Designing a nanobody against an archaeal plasmid stabilization protein

The site on this archaeal plasmid stabilization protein posed a problem of mixed chemistry. Its helices and strands placed hydrophobic side chains among acidic and basic ones, so a binder had to cover greasy surface while accommodating charges of both signs.

Target sequence: MSYEVLIAAEINEFLQNRSGKTRGIIKENLKKLEENPYPGGGPGDRERLPLKGEKRFRMHIGGTWTAFYSILEDEREIRISEILPIGEAHKKYGY

Starting nanobody (VHH): DVQLVESGGGLVQPGGSLRLSCAASESINDFDIYAWYRQGPGEQRELVAVIRIADSTKYADSVKGRFTISRDNAKNMVYLLMSNLRPEDTAVYYCNRRRTSPWGQGTQVTVSS

This is the structural model for those sequences.
Amino acid sequence: MSYEVLIAAEINEFLQNRSGKTRGIIKENLKKLEENPYPGGGPGDRERLPLKGEKRFRMHIGGTWTAFYSILEDEREIRISEILPIGEAHKKYGY
Amino acid sequence: DVQLVESGGGLVQPGGSLRLSCAASESINDFDIYAWYRQGPGEQRELVAVIRIADSTKYADSVKGRFTISRDNAKNMVYLLMSNLRPEDTAVYYCNRRRTSPWGQGTQVTVSS
Repeated sequence: MSYEVLIAAEINEFLQNRSGKTRGIIKENLKKLEENPYPGGGPGDRERLPLKGEKRFRMHIGGTWTAFYSILEDEREIRISEILPIGEAHKKYGY
Repeated sequence: DVQLVESGGGLVQPGGSLRLSCAASESINDFDIYAWYRQGPGEQRELVAVIRIADSTKYADSVKGRFTISRDNAKNMVYLLMSNLRPEDTAVYYCNRRRTSPWGQGTQVTVSS
């Protein structure tokens, strides 16, 4: 059974302010999470974050963006909490 | 607050077709998830169809091949095209933004000869 990808309101607003090309790239990459949000089963663009006590993940998008998300297995939901340029993601989280 | 108003229901004969409409009070886009649900007399509300990001769709087994969910972002509309209708499709149909919007009044679909 596939997952539903849910995007925080602030992130959706940010995305509406991007070019059509950027939105398209992000949209197609996030769609991949519908079938498999976990690392190890796909192209290697997903990784679990080494945060104590948290089940949180990141996905690299097109070499430019990083999406951060959590997986709610009982609900079959993927919650996107941040999308940052890769440099900002490294600065904020050390990844 | 997202407000969703369903319309397009009515009385239709078995085998007929009907298109339901869902008007959203806010802009819609392909990063939002919208769904149609239905509730028959004395039954629990059940998921019928969902349109996910990038127009990815999913359907209840009971309606696969007969119903089509779609959206028109320019018009702020979500649709449910229902074909080959059966008496068991009789229900109040509701449109909802998944996990984030209150239920509307719904639109009644009655399939009877």

Residues are numbered sequentially along each chain, without an antibody numbering scheme. All structures and outcomes here reflect a model's predictions, not laboratory measurements. Each step was made on the incumbent, the best design up to then, and compared with it.

The first step put threonine in place of Ile53 in the binder's CDR2, and predicted affinity fell sharply. Isoleucine had rested against the target's Val5, Leu30 and Lys31, whereas the variant could not be docked reliably. Threonine is smaller and carries a hydroxyl, which probably suited this largely hydrophobic patch poorly.

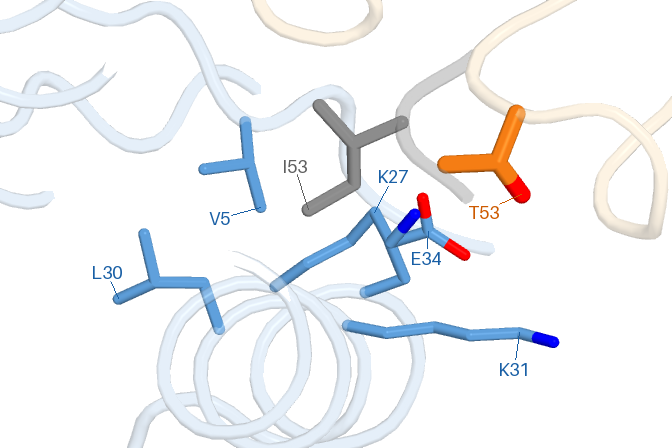
Threonine (orange) in place of Ile53 (gray), overlaid on the earlier pose, with target residues including Val5, Leu30 and Lys31 in blue. These views use one predicted model apiece and draw its polar contacts as dashes; only those that persist from model to model count as bonds in the text.

With phenylalanine in place of Ser56, also in CDR2, predicted affinity dropped steeply. The serine had hydrogen-bonded to the target's Glu34, and the model found no convincing arrangement without it. A phenyl ring cannot make that bond and may have been too bulky.

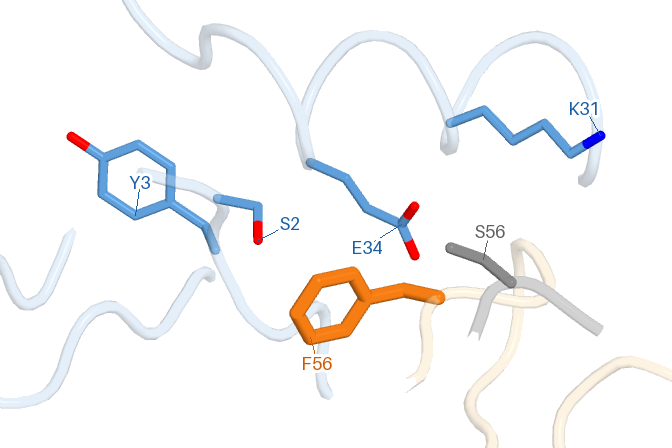
Phenylalanine in place of Ser56, with the target's Lys31 and Glu34.

In CDR3, lysine in place of Arg98 and leucine in place of Arg99 left predicted affinity about level. Lysine preserved the salt bridge to the target's Glu4, while position 99 traded a salt bridge with Glu77 for packing against Leu6. The binder's Arg52 also gained a hydrogen bond to the target's Tyr3 backbone. Gains and losses apparently balanced, and the starting design remained the incumbent.

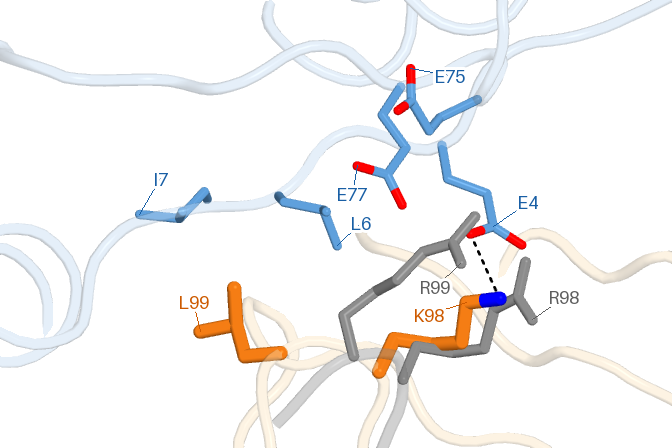
Lysine and leucine in place of Arg98 and Arg99, with the target's Glu4, Leu6 and Glu77.

Predicted affinity rose with valine in place of Ile33 in CDR1 and leucine in place of Lys58 in CDR2. Valine kept the contact with the target's Leu6 but let go of Glu4, and position 58 stayed peripheral. The binder's Arg52 now lay against Glu4 and bonded to the Tyr3 backbone, and its Arg98 paired with the target's Glu77. The shorter side chain may have let its neighbours settle, though neither replacement was tested alone. Both were carried forward.

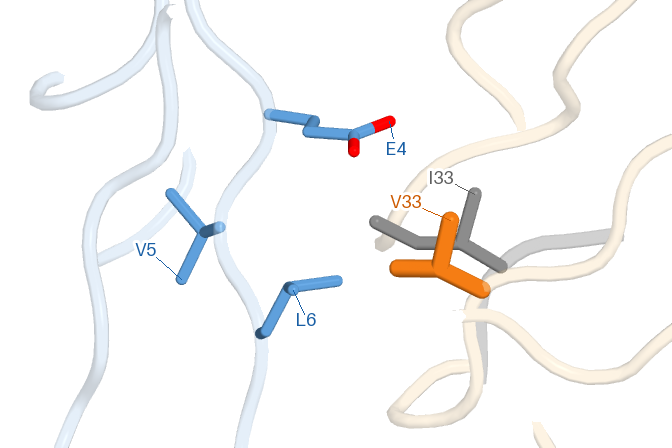
Valine in place of Ile33, with the target's Glu4, Val5 and Leu6.

Glutamate in place of Asp30 in CDR1 raised predicted affinity. Aspartate had formed a salt bridge with the target's Lys27, while glutamate paired with Arg23 and still leaned on Lys27. The binder's neighbouring Phe31 also picked up the target's Ile26. One extra methylene seemed to let the acid engage both basic residues, and this variant became the incumbent.

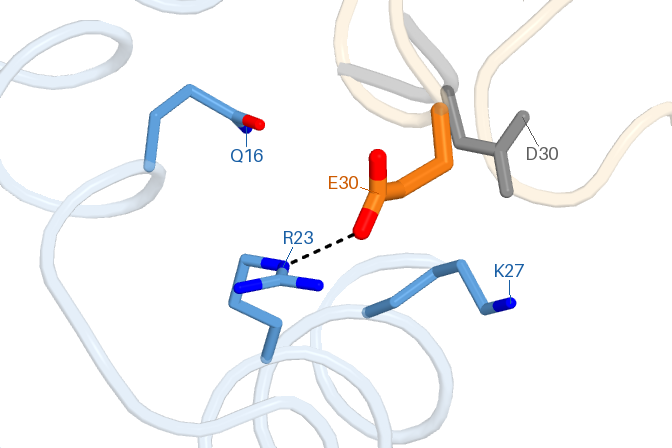
Glutamate in place of Asp30, with the target's Gln16, Arg23 and Lys27.

Serine in place of Asn29 in CDR1, together with valine in place of Arg52 in CDR2, brought a large fall in predicted affinity. Serine kept the hydrogen bond to the target's Asn12 and added one to Gln16. Valine still touched Glu4 and Glu34 but could not reproduce arginine's salt bridge to Glu34 or its hydrogen bonds to Ser2 and the Tyr3 backbone. The rest of CDR2 rearranged, and the binder's Ser56 lost its bond to Glu34. Removing the arginine was the likelier cause.

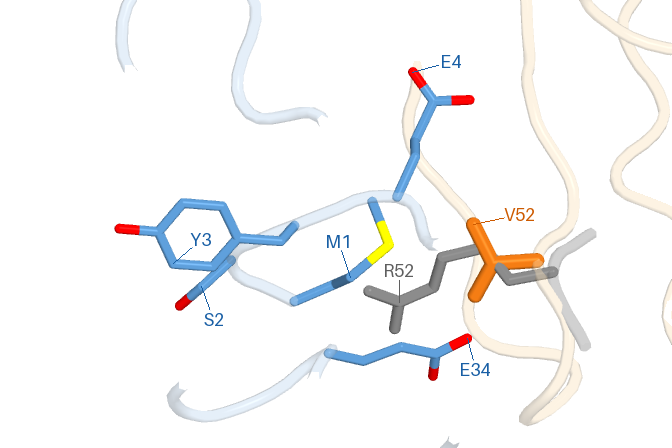
Valine in place of Arg52, with the target's Ser2, Tyr3, Glu4 and Glu34.

The next step combined glutamine in place of Asp32 in CDR1 with lysine in place of Arg98, leucine in place of Arg99 and glutamate in place of Thr100 in CDR3. Predicted affinity rose, and all four were kept. Lys98 held the salt bridge to the target's Glu4 and reached Leu6. Arg99 had paired with Glu77 but also sat near the target's Arg79, whereas leucine nestled against Leu6 and Arg79 without that likely repulsion. Gln32 gave up a hydrogen bond to the target's Asn12, and position 100 made no lasting contact before or after. Since the same pair at 98 and 99 had been neutral earlier, the gain may have depended on the other replacements or the altered background.

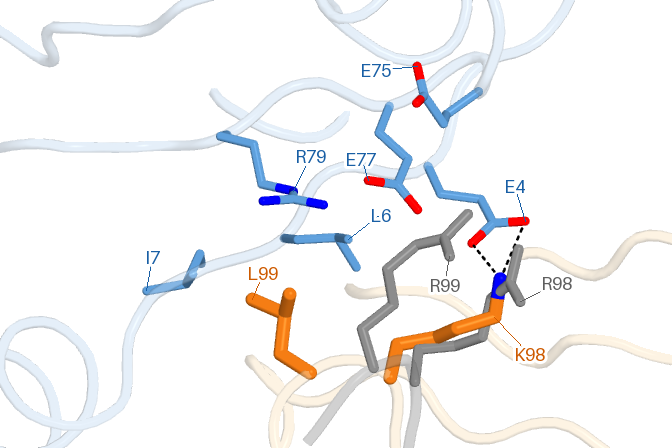
Lysine and leucine in place of Arg98 and Arg99, with the target's Glu4, Leu6, Glu77 and Arg79.

Predicted affinity plunged with glycine in place of Phe31, asparagine in place of Arg52, leucine in place of Ser56 and phenylalanine in place of Leu58. No dependable complex emerged. Phe31 had lain among the target's Ile7, Leu15, Arg23, Ile26 and Lys27, a space glycine cannot fill. Both CDR2 partners of the target's Glu34 were replaced too, leaving several plausible causes.

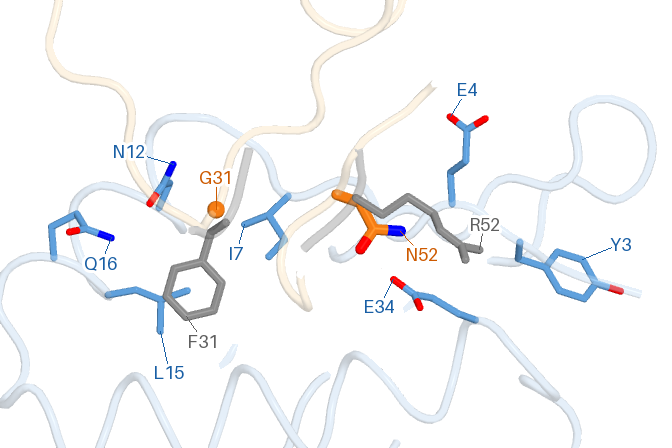
Glycine and asparagine in place of Phe31 and Arg52, overlaid on the earlier pose, with the target's Ile7, Leu15 and Glu34.

Another step placed leucine in place of Glu30, tyrosine in place of Phe31, leucine in place of Ile53 and tyrosine in place of Leu99. Predicted affinity fell a long way, and the binding mode became uncertain. Leucine could not pair with the target's Arg23 as glutamate had. The other replacements added a hydroxyl near the target's Ile7 and Leu15, altered the branching against Val5 and Leu30, and put a larger ring by Leu6, any of which might have spoiled the fit.

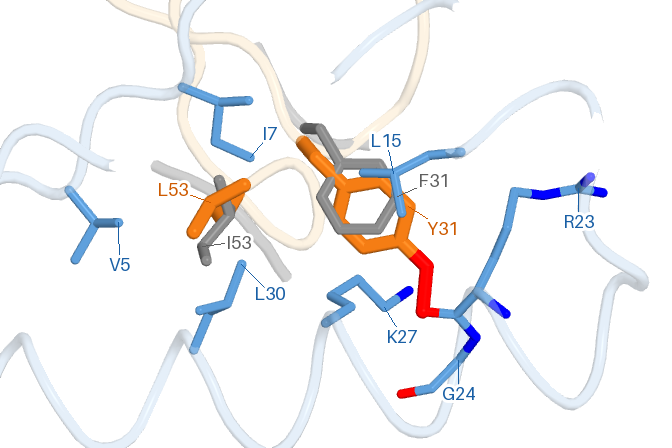
Tyrosine and leucine in place of Phe31 and Ile53, with the target's Val5, Ile7, Leu15 and Leu30.

Phenylalanine in place of Val50 in CDR2 lowered predicted affinity. Valine had only grazed the target's Glu4, and the ring pressed against it. The binder's Lys98 gained a salt bridge to the target's Glu77, but Phe31 lost touch with Ile26. Bulk beside a carboxylate may have nudged the binder out of its better fit.

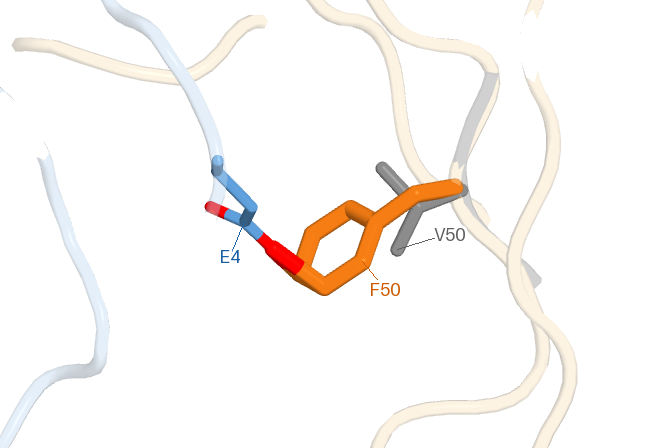
Phenylalanine in place of Val50, with the target's Glu4.

A steep fall in predicted affinity followed proline in place of Arg52 and tryptophan in place of Ser56. Both new residues merely brushed the target's Glu34, and the binder's Ala54 came away from Lys27. The loss of polar bonds to Glu34, Ser2 and Tyr3 probably mattered, and proline may also have distorted the loop.

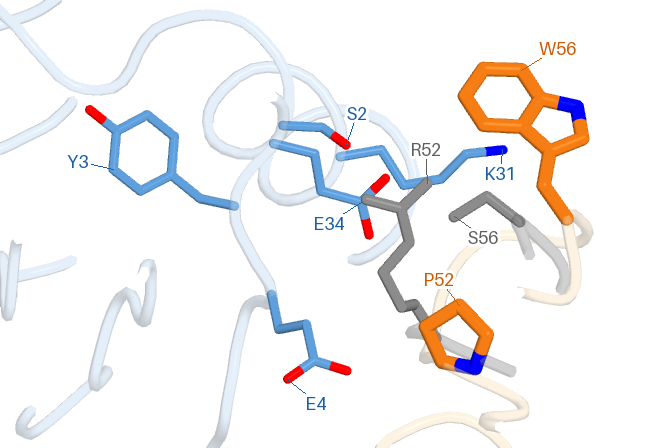
Proline and tryptophan in place of Arg52 and Ser56, with the target's Ser2, Tyr3 and Glu34.

With arginine in place of Glu30 and tyrosine in place of Arg52, predicted affinity sank heavily. The model could not settle on a placement. Each replacement removed a complementary charge, one facing the target's Arg23 and the other its Glu34, and the new arginine would probably have been repelled by Arg23 and Lys27.

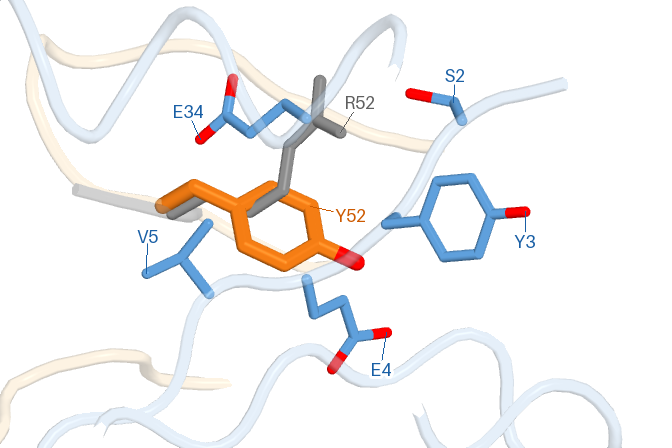
Tyrosine in place of Arg52, overlaid on the earlier pose, with the target's Tyr3, Glu4 and Glu34.

Aspartate in place of Phe31 and threonine in place of Leu99 cut predicted affinity severely. Again no trustworthy complex was modelled. Both made a hydrophobic contact smaller and more polar, and burying a carboxylate beside the target's Ile7, Leu15 and Ile26 would likely have been especially costly.

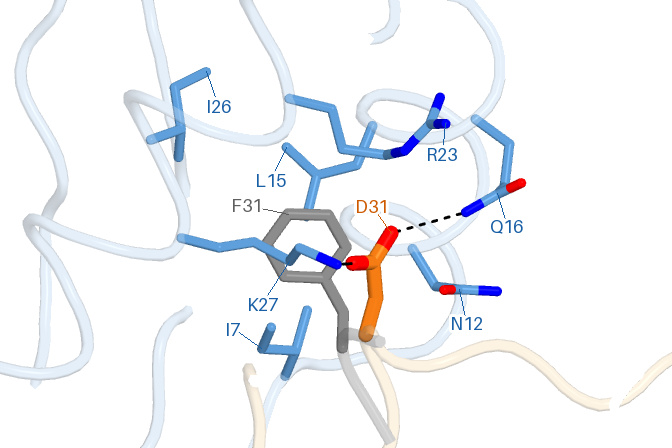
Aspartate in place of Phe31, with the target's Ile7, Leu15 and Ile26.

Predicted affinity also fell far with leucine in place of Asn29, methionine in place of Glu30, tyrosine in place of Phe31 and phenylalanine in place of Leu99. The binder's orientation was left unresolved. Leucine and methionine could not supply the hydrogen bond to the target's Asn12 or the salt bridge to Arg23, so the larger aromatic residues were not necessarily to blame.

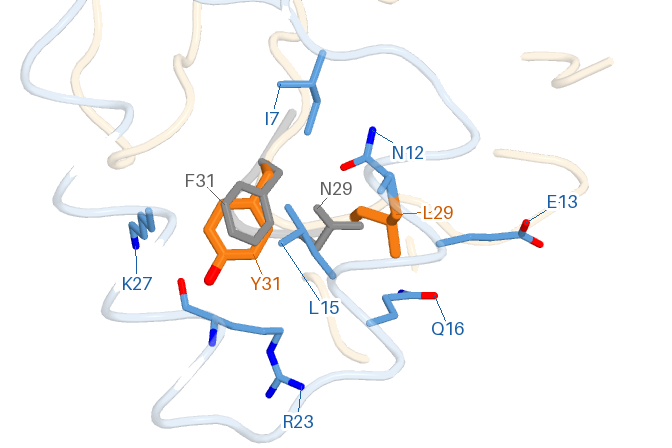
Leucine and tyrosine in place of Asn29 and Phe31, with the target's Asn12, Leu15 and Gln16.

Aspartate in place of Glu30, isoleucine in place of Gln32, lysine in place of Leu58 and arginine in place of Lys98 sent predicted affinity sharply down. Asp30 paired with the target's Lys27 instead of Arg23, and Ile32 put a hydrocarbon against polar Asn12. Arg98 kept the bridge to Glu4 but left Leu6, while Lys58 made no stable contact. The binder's Arg52 also lost its salt bridge to the target's Glu34, so the cost may have been spread across the loops.

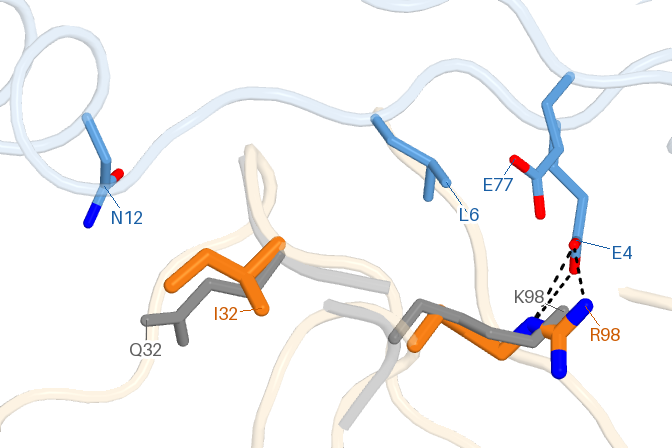
Isoleucine and arginine in place of Gln32 and Lys98, with the target's Glu4, Leu6 and Asn12.

Predicted affinity fell greatly with aspartate in place of Glu30, leucine in place of Gln32, glycine in place of Ala54 and arginine in place of Lys98. Asp30 again missed the target's Arg23, and Leu32 sat against Asn12. Glycine surrendered most of alanine's contact with Lys27 and Lys31, although the binder's Ile53 took up both, and Arg98 added a bridge to the target's Glu77. These contacts did not fully explain so large a fall.

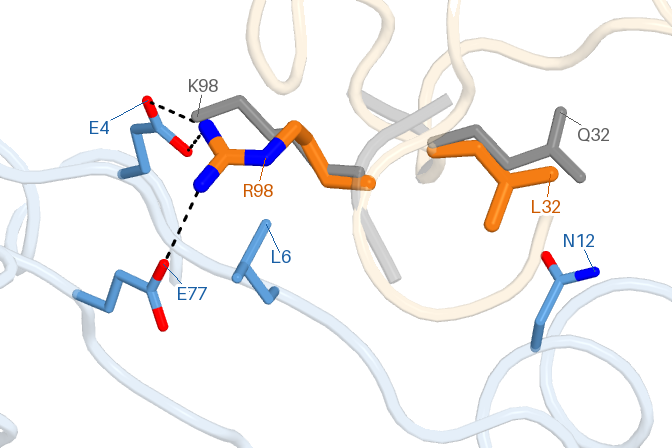
Leucine and arginine in place of Gln32 and Lys98, with the target's Glu4, Asn12 and Glu77.

The best design overall came from the seventh step and carried Glu30, Gln32, Val33, Leu58, Lys98, Leu99 and Glu100. Its predicted affinity was far above that of the start, although the modelled interface was only moderately confident.

Final nanobody: DVQLVESGGGLVQPGGSLRLSCAASESINEFQVYAWYRQGPGEQRELVAVIRIADSTLYADSVKGRFTISRDNAKNMVYLLMSNLRPEDTAVYYCNRKLESPWGQGTQVTVSS

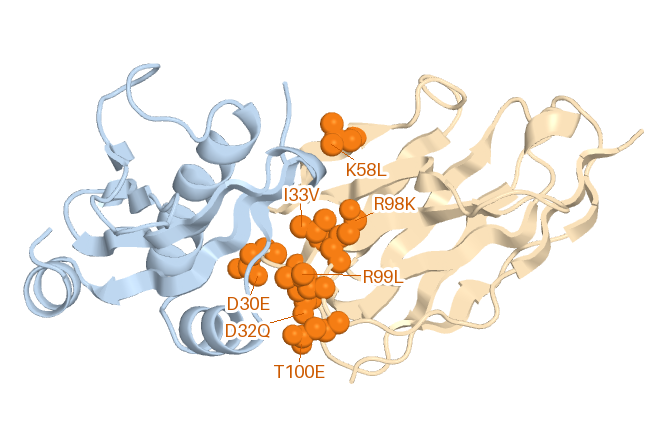
The final complex, with the target in pale blue, the binder in pale orange and side chains that differ from the start as orange spheres.

The predictions favored hydrophobic anchors surrounded by matched polar groups. In CDR1, that meant Phe31 against the target's Ile7, Leu15 and Ile26, Val33 on Leu6, an acid at 30 long enough to reach Arg23, and a hydrogen-bonding residue at 29 for Asn12. In CDR2, it meant Ile53 on the target's Val5 and Leu30, Ala54 against Lys27 and Lys31, and Arg52 and a small polar Ser56 bonding to Glu34. In CDR3, it meant a positive charge at 98 for the target's Glu4, with leucine fitting at 99 between Leu6 and Arg79.

Single replacements argued against threonine at binder position 53, phenylalanine at 50 or 56, and shortening the acid at 30. Less direct evidence, from combined replacements, argued against losing Phe31 or Arg52, removing the negative charge at 30, or putting a hydrophobic side chain at 32.